Mutating an Antibody Fv Against a Massilia Transporter Associated Domain-Containing Protein

The starting design was an antibody Fv directed at a transporter associated domain-containing protein from Massilia. The target sequence may represent just one domain of that protein.

Target sequence: MAAGSWLLDGDLPLARLRELLGIGLALPGEASGAYQTLAGFVLEQLGHMPAASDRFVWERYRFEVVDMDRHRIDRVLVSELGEAGGTAPAQPR

Starting design: VH: EVQLEESGPELVRPGTSVKISCKASGYDIKDHLIGWVKQRPGHGFEWIGDIYPKNGKTTNNEKFRGKAILTADTSSSTAYMQLSSLTSEDSAVYFCARSDWRILSPDYWGQGTSVTVSS VL: DIVLTQAAFSNPVTLGASASISCRSSKSLLDGDGIQLLYWYLQKPGQSPQLLIYQGSNRASGAPDRFSGSGSGTDFTLRISRVEAEDVGVYYCAQDDGKRMTFGGGTKLEIK

Structure prediction before any mutation:
């Protein structure tokens, strides 16, 4: 993907995700210690057994499961959302 | 109320194949992995592999590549394991098991299928 | 490959006493979310395995409250308070690191 798009490992620590995206927000459930990785965040947002192509939007970002390693999320594509109607990759803020 | 019912015992000859079924009830088979585990007397348990019935994706233990083929039919809520080129080493009890996606391990097991390979 | 080591039999215990069963892993079982990926199963004679403890210390649905799990990293213990005759069987620890599932050799609970 072009600028504003990242293919990330499911074990990526949430602190590294926030640095990468340049955000200061605590992620949903992070303060409670429910999860500490990108995979944990994605699983909580989906709320069911994941499969490739499962996705959601949080804030200005789209998160898509790219690959599973059995019952664990292996890789996640994170994209910044573009303007309404656009199909191009999002640009960094 | 989750139940896994396996097919009955098999007595088979070396060099043949056998197909074991595992019928799931009490949940939607598409929501969980189905794993297969081998138990030989005195040898404990060996994980064979699992299948995600939603999309048919499988992962096999390297020791069982070419030996075990895993499939699933979501319309009948049934998972299958085919064992090929049978030898006496394949004589065992074979369990299917559901793995819960939050627990990350088998939480419900079938009753086991005894396979005896006899010359 | 992760190897799980168990003694083949427990120290004998009398009915109503406590028993402990140990499991040692060749590698740490702590995952990136702080979860201990260690599981305890009981196989009673002639039966399928049943899950007792998941992720180090959580009791599975249907497991009696006299079963508890403890430990972290590489060393884990299953404790059975007030051992009953129905607890007879072989106790297996298991791990699943997302790539492979492996089992310990099993520990037979001995009473008396």
């Amino acid at each position: 993907m072009a600028a504003g798009s990242w293919l990330l490992d499911g074990d990526l620590p949430l602190a590294r995700l926030r640095e990468l995206l340049g955000i200061g927000l605590a992620l949903p459930g992070e303060a409670s210690g429910a999860y500490q990785t990108l995979a944990g965040f994605v699983l909580e947002q989906l709320g069911h057994m994941p499969a490739a192509s499962d996705r959601f939007v949080w804030e200005r970002y789209r998160f898509e499961v790219v690959d599973m390693d059995r019952h664990r999320i292996d890789r996640v594509l994170v994209s910044e959302l573009g303007e309404a109607g656009g199909t191009a990759p999002a640009q960094p803020r | 109320e989750v139940q896994l019912e396996e097919s009955g015992p098999e007595l088979v000859r070396p060099g043949t194949s056998v197909k074991i079924s595992c019928k799931a009830s009490g949940y939607d088979i598409k929501d969980h992995l189905i794993g297969w585990v081998k138990q030989r007397p005195g040898h404990g348990f060996e994980w064979i592999g699992d299948i995600y019935p939603k999309n048919g994706k499988t992962t096999n233990n390297e020791k069982f590549r070419g030996k075990a083929i895993l499939t699933a039919d979501t319309s009948s809520s049934t998972a299958y394991m085919q064992l090929s080129s049978l030898t006496s080493e394949d004589s065992a009890v074979y369990f299917c098991a559901r793995s819960d996606w939050r627990i990350l391990s088998p939480d419900y097991w079938g009753q086991g299928t005894s396979v005896t390979v006899s010359s | 490959d992760i190897v799980l080591t168990q003694a083949a039999f427990s120290n004998p215990v009398t009915l109503g006493a406590s028993a402990s069963i140990s499991c040692r892993s060749s590698k740490s079982l702590l995952d990136g979310d702080g979860i201990q990926l260690l599981y305890w199963y009981l196989q009673k004679p002639g039966q399928s395995p049943q899950l007792l403890i998941y992720q180090g210390s959580n009791r599975a649905s249907g497991a009696p409250d006299r079963f508890s799990g403890s430990g972290s990293g590489t060393d884990f213990t299953l404790r059975i308070s007030r051992v009953e005759a129905e607890d007879v069987g072989v106790y297996y620890c298991a791990q699943d690191d997302g790539k492979r599932m492996t089992f310990g050799g099993g520990t037979k609970l001995e009473i008396k």

Antibody residues are marked HC (heavy chain) or LC (light chain), and unmarked residues belong to the target. Numbering is sequential along each chain and follows no antibody scheme. No experiment underlies the structures or binding outcomes described here; all are computed predictions.

The Fv sat across three stretches of the target. Around M49, HC W101 lay against L43, G47, H48 and M49, while HC Y52 hydrogen-bonded to the backbone of M49 and P50. Along D67 to R72, salt bridges joined HC K57 to D67, both HC D50 and LC D96 to R70, and LC D31 to R72. HC L33 spanned these two stretches, and HC L104 rested on H71. At the third, LC D33 hydrogen-bonded to Q36 and T37. Each candidate was built on and compared with the working design, the best found up to that point.

1. As a result of HC T59→N and LC D97→W, predicted affinity held about level. The asparagine lay against R70 as the threonine had, and the tryptophan, like the aspartate before it, only grazed R72. Elsewhere, HC D50 stopped packing against R70, HC Y52 lost its bond to the P50 backbone, and HC K57 lost its salt bridge to D67, all without evident net cost. Neither mutation was kept.

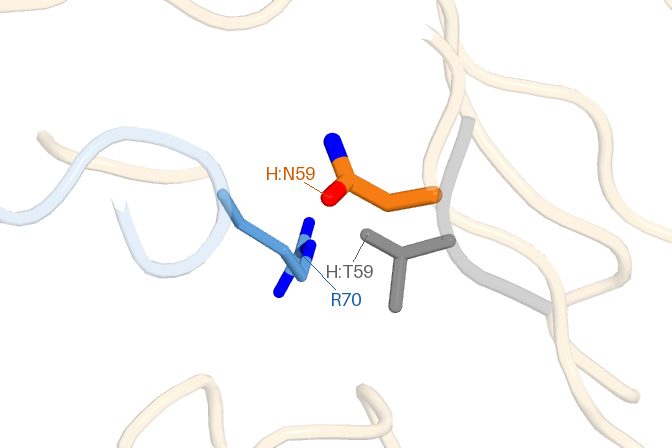
HC T59→N beside target R70, with the old side chain in gray, the new one in orange and the target in blue. Each close-up shows one of several predicted models, with close polar atoms joined by dashes; the text counts only contacts that most of the models share.

2. The HC D31→P mutation compromised predicted affinity for the target. This CDR-H1 aspartate had merely brushed M49, yet the candidate could not be placed reliably on the target. So slight a contact did not explain the loss, although proline may have distorted the loop by restricting its backbone. The aspartate stayed.

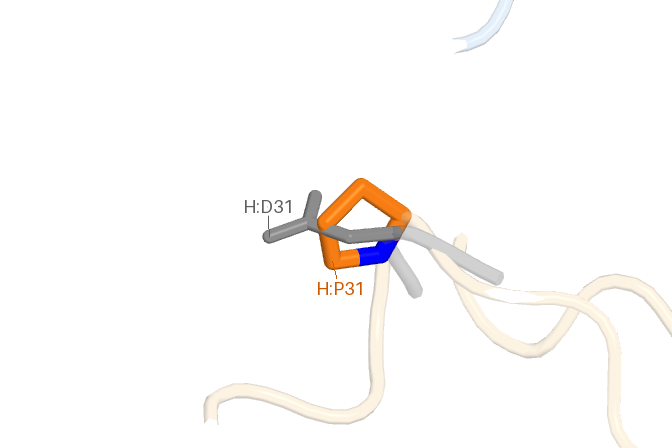
HC D31→P, with no target residue near enough to be drawn.

3. The HC K54→F, HC S99→D variant was expected to bind the target more tightly than the working design. Neither original residue had made a steady contact. The phenylalanine in CDR-H2 now lay against A51 and R93, while the aspartate in CDR-H3 packed against H71 and hydrogen-bonded to it. HC Y52 also gained a hydrogen bond to R93 and lost the one to P50. An aromatic ring suits an alanine methyl and the flat face of an arginine, and a carboxylate suits a histidine donor, so either mutation could have helped. Both entered the working design.

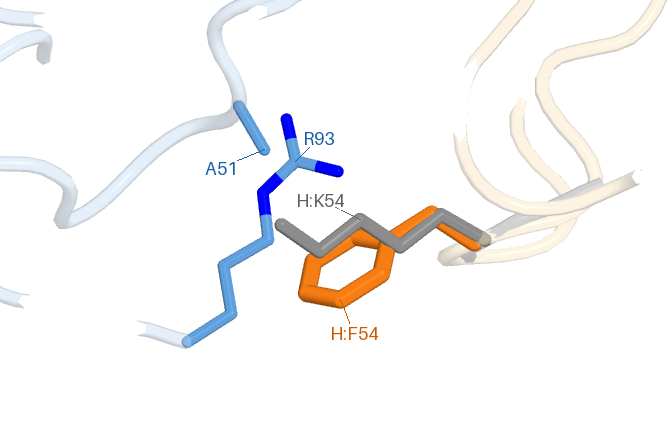
HC K54→F with target A51 and R93.

4. Incorporating HC F54→P reduced predicted affinity. Proline did not maintain the packing against A51 and R93, and nearby HC Y52 lost its hydrogen bonds to R93 and the M49 backbone. The mutation probably both removed a useful surface and disturbed its neighbor in the loop. Phenylalanine was retained.

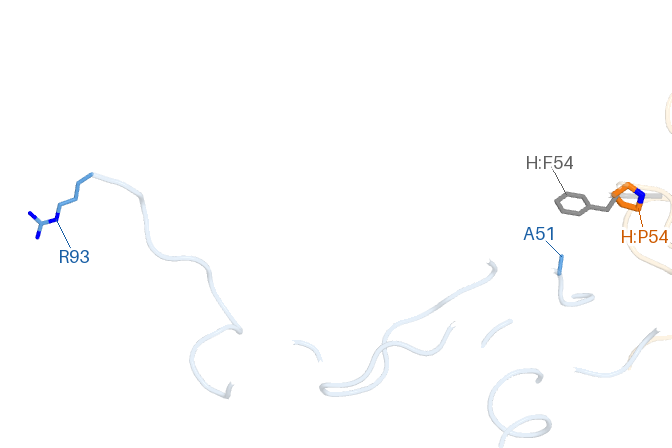
HC F54→P with target A51 and R93.

5. As a result of HC L33→A, predicted affinity fell steeply. The CDR-H1 leucine had touched M49, R70 and H71 at once, and with alanine no dependable model of the complex emerged. A methyl group was presumably too small to fill the space between those side chains. The mutation was discarded.

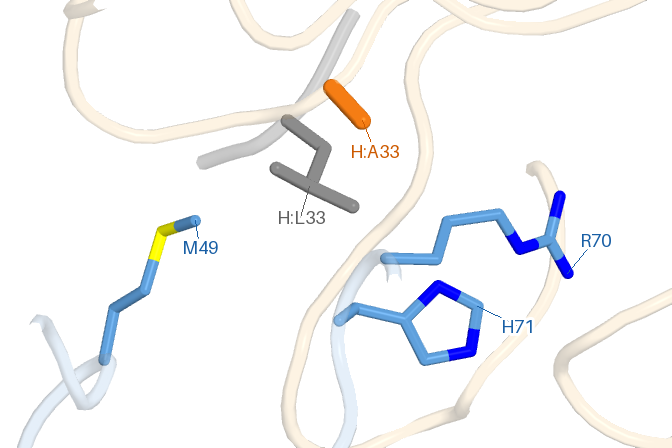
HC L33→A with target M49, R70 and H71.

6. The HC Y52→L mutation severely compromised modelled affinity. Tyrosine had packed against M49 and A51 while hydrogen-bonding to R93 and the M49 backbone; with leucine, the binding geometry was uncertain. Leucine lacks both the flat ring and the hydroxyl, which suggested that hydrophobicity alone was insufficient here. The working design kept its tyrosine.

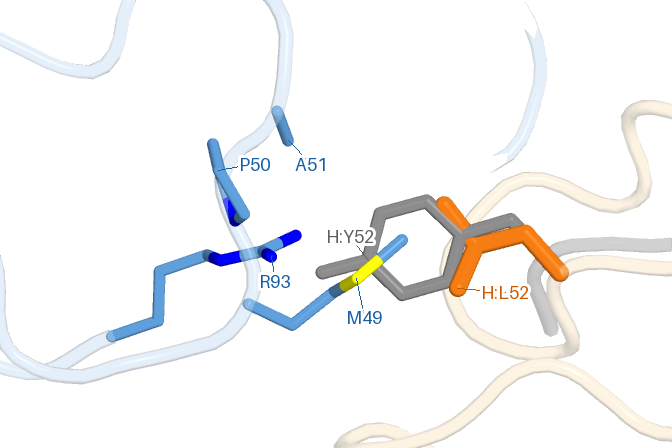
HC Y52→L with target M49, P50, A51 and R93.

7. The HC W101→T, LC G32→N variant was predicted to bind far less tightly than the working design. The CDR-H3 tryptophan had covered L43, G47, H48 and M49, whereas the CDR-L1 glycine had only skimmed Q36 and T37. The candidate had no trustworthy placement from which to read new contacts. Loss of the broad indole surface was the likelier cause, but the mutations were not tested separately. Both were dropped.

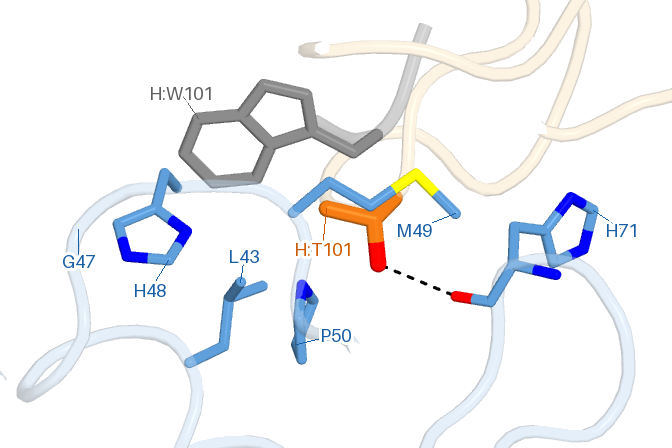
HC W101→T with target L43, G47 to P50, and H71.

8. Incorporating HC S105→A and LC D31→T did not appreciably alter predicted affinity. Alanine, like serine, made only glancing contact with H71. Threonine gave up the aspartate's salt bridge to R72 and scarcely reached that residue. This ion pair may have contributed little, as often happens when water competes for both charges. The working design was unchanged.

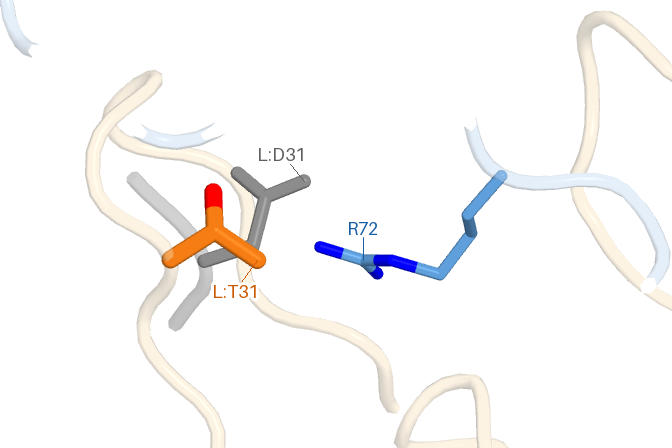
LC D31→T with target R72.

9. As a result of HC D50→S and LC G98→D, computed affinity stayed about the same. Serine surrendered the packing and salt bridge with R70. In CDR-L3, the glycine's backbone hydrogen bond to R70 gave way to an aspartate that hydrogen-bonded to the backbone and side chain of H71, packed against H71 and R72, and formed a salt bridge with R72. Gains on the light chain may have offset losses on the heavy chain. Neither mutation was carried forward.

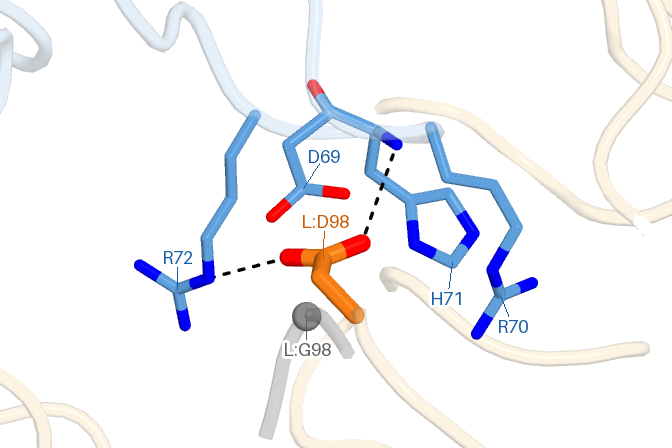
LC G98→D with target D69, R70, H71 and R72.

10. The LC G32→P mutation boosted predicted affinity for the target. Where glycine had hardly met Q36 and T37, proline rested against D11. Its ring supplied a packing surface and may also have stiffened CDR-L1 in a favorable shape. As the only mutation, it accounted for the gain, and it joined the working design.

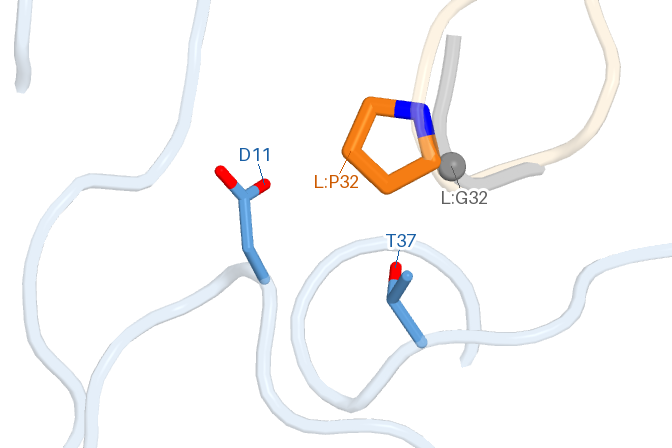
LC G32→P with target D11 and T37.

11. The HC L104→M, LC D33→Y variant was expected to bind much less tightly than the working design. The leucine had lain against H71. The aspartate had packed against Y35 and T37 and hydrogen-bonded to the T37 side chain and the backbone of Q36 and T37. No reliable bound arrangement was found for the candidate. A bulky tyrosine may have fitted poorly in a site suited to a carboxylate, though the more flexible methionine could also have contributed. Both were rejected.

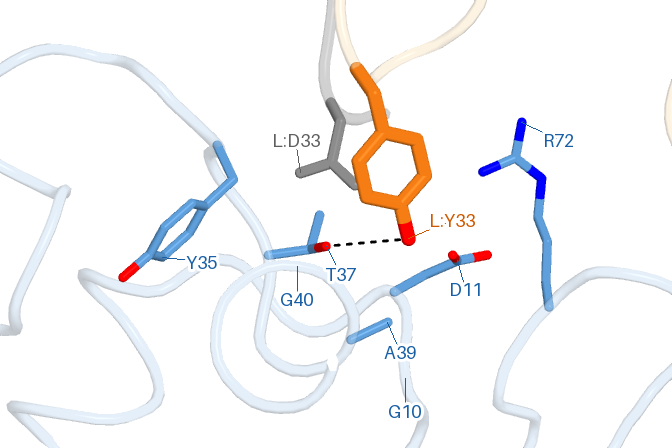
LC D33→Y with target residues including Y35, T37, A39 and G40.

12. Incorporating HC D50→V and HC F54→E sharply reduced predicted affinity. Valine still touched R70 but could not pair with its charge, and glutamate made no lasting contact in place of the ring on A51 and R93. HC Y52 lost its M49 backbone bond and A51 packing, and LC G98 lost its bond to R70. A new salt bridge from HC D99 to R70 did not make up the difference. Since replacing HC F54 had also hurt in candidate 4, while losing HC D50 had been tolerated in candidate 9, the missing ring was a plausible cause, though valine could not be cleared. Neither mutation was adopted.

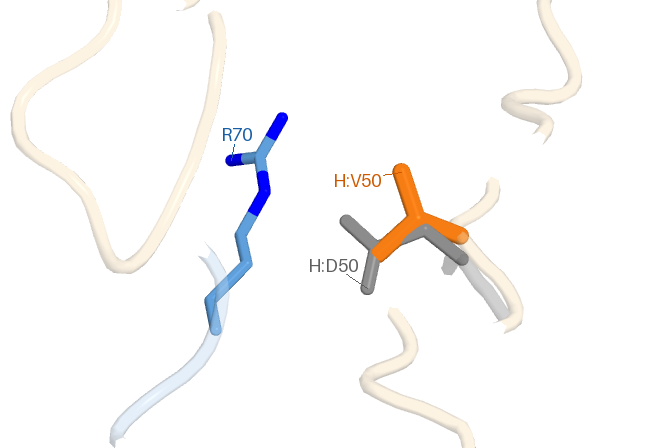
HC D50→V with target R70.

13. As a result of HC W101→A and HC L104→Y, modelled affinity decreased greatly. Alanine removed the indole that had covered L43 and G47 to M49, and tyrosine put a larger group where leucine had met H71. The complex was too uncertain to reveal new contacts. The result agreed with a need for the tryptophan, without excluding crowding by the tyrosine. The working design stood.

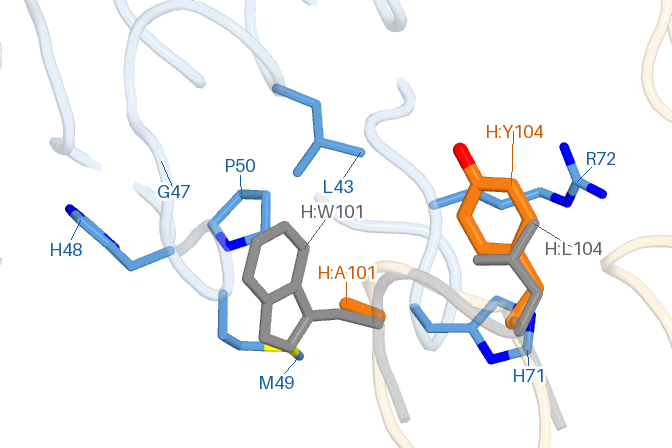
HC W101→A and HC L104→Y with target L43, G47 to P50, H71 and R72.

14. The HC W101→T and LC D96→W mutations badly compromised predicted affinity. Besides removing the heavy-chain indole, they replaced a salt-bridge partner of R70 with a large neutral ring, and the Fv could not be positioned with confidence. Every candidate lacking HC W101 had fared very poorly, so the separate effect of the light-chain mutation remained unknown. Both were set aside.

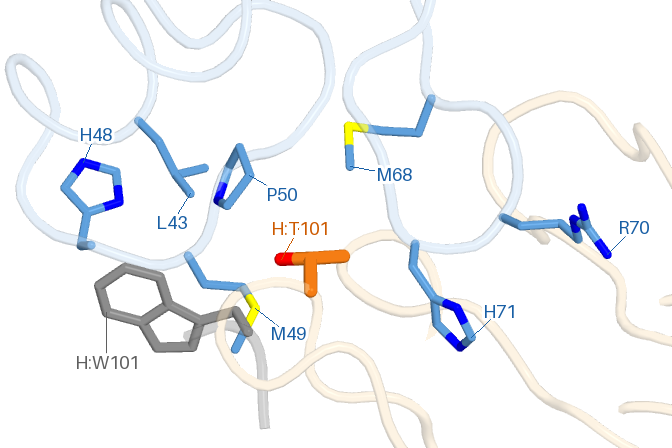
HC W101→T with target residues including L43, H48, M49 and P50.

15. The HC P106→I, LC D33→E variant was predicted to bind the target more tightly than the working design. Neither proline nor isoleucine at HC 106 made steady contact. Glutamate preserved the aspartate's interactions, added packing against Q36, bonded to Q36 through its own backbone, and reached the backbone of G40 in a target helix. Its extra methylene probably extended the carboxylate's reach. Meanwhile HC D99 gained a salt bridge to R70 and HC L104 a backbone hydrogen bond to H71, so removing the proline may also have helped by letting CDR-H3 adjust. Both mutations were kept.

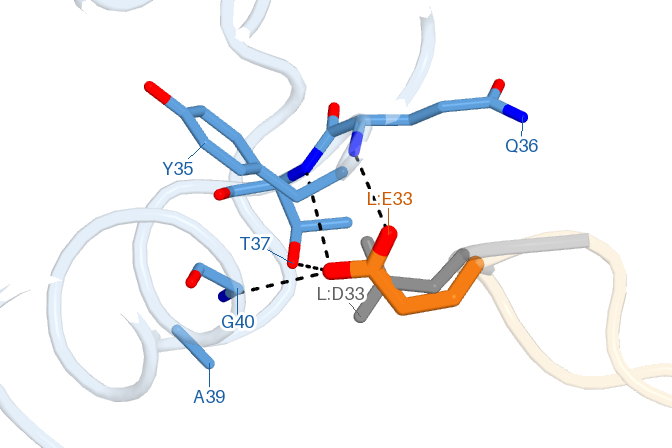
LC D33→E with target Y35, Q36, T37, A39 and G40.

Candidate 15 was the best design overall, carrying HC K54→F, HC S99→D, HC P106→I, LC G32→P and LC D33→E. Its predicted binding was far better than that of the starting design. Its interface was modelled with confidence and also included a salt bridge between LC K99 and D69.

Final design: VH: EVQLEESGPELVRPGTSVKISCKASGYDIKDHLIGWVKQRPGHGFEWIGDIYPFNGKTTNNEKFRGKAILTADTSSSTAYMQLSSLTSEDSAVYFCARDDWRILSIDYWGQGTSVTVSS VL: DIVLTQAAFSNPVTLGASASISCRSSKSLLDPEGIQLLYWYLQKPGQSPQLLIYQGSNRASGAPDRFSGSGSGTDFTLRISRVEAEDVGVYYCAQDDGKRMTFGGGTKLEIK

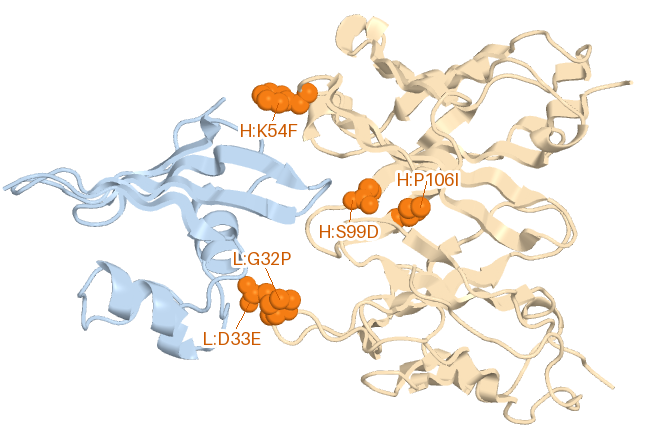
The whole final complex, with the target in pale blue, the Fv in pale orange and the side chains that differ from the start as orange spheres.

Around M49, the predictions favored large, well-fitted side chains: leucine at HC 33, tyrosine at HC 52, phenylalanine at HC 54 and tryptophan at HC 101. Single mutations supported the first three, whereas the case for tryptophan rested on paired mutations. Around R70 and H71, the favored design placed aspartates at HC 50, HC 99 and LC 96 beside a leucine at HC 104. Not every salt bridge appeared essential, since those of HC D50, HC K57 and LC D31 were each lost in a candidate that held level. Toward D11 and Y35 to G40, the predictions favored proline at LC 32 followed by a carboxylate able to reach the target backbone, with glutamate at LC 33 doing best in company with isoleucine at HC 106.

The changes to avoid, by the same predictions, were shrinking HC L33 or HC W101, removing the aromatic ring at HC 52 or HC 54, and placing proline at HC 31. Bulky aromatics at LC 33 or LC 96 and replacements of HC L104 also warranted caution, although each was seen only alongside another mutation.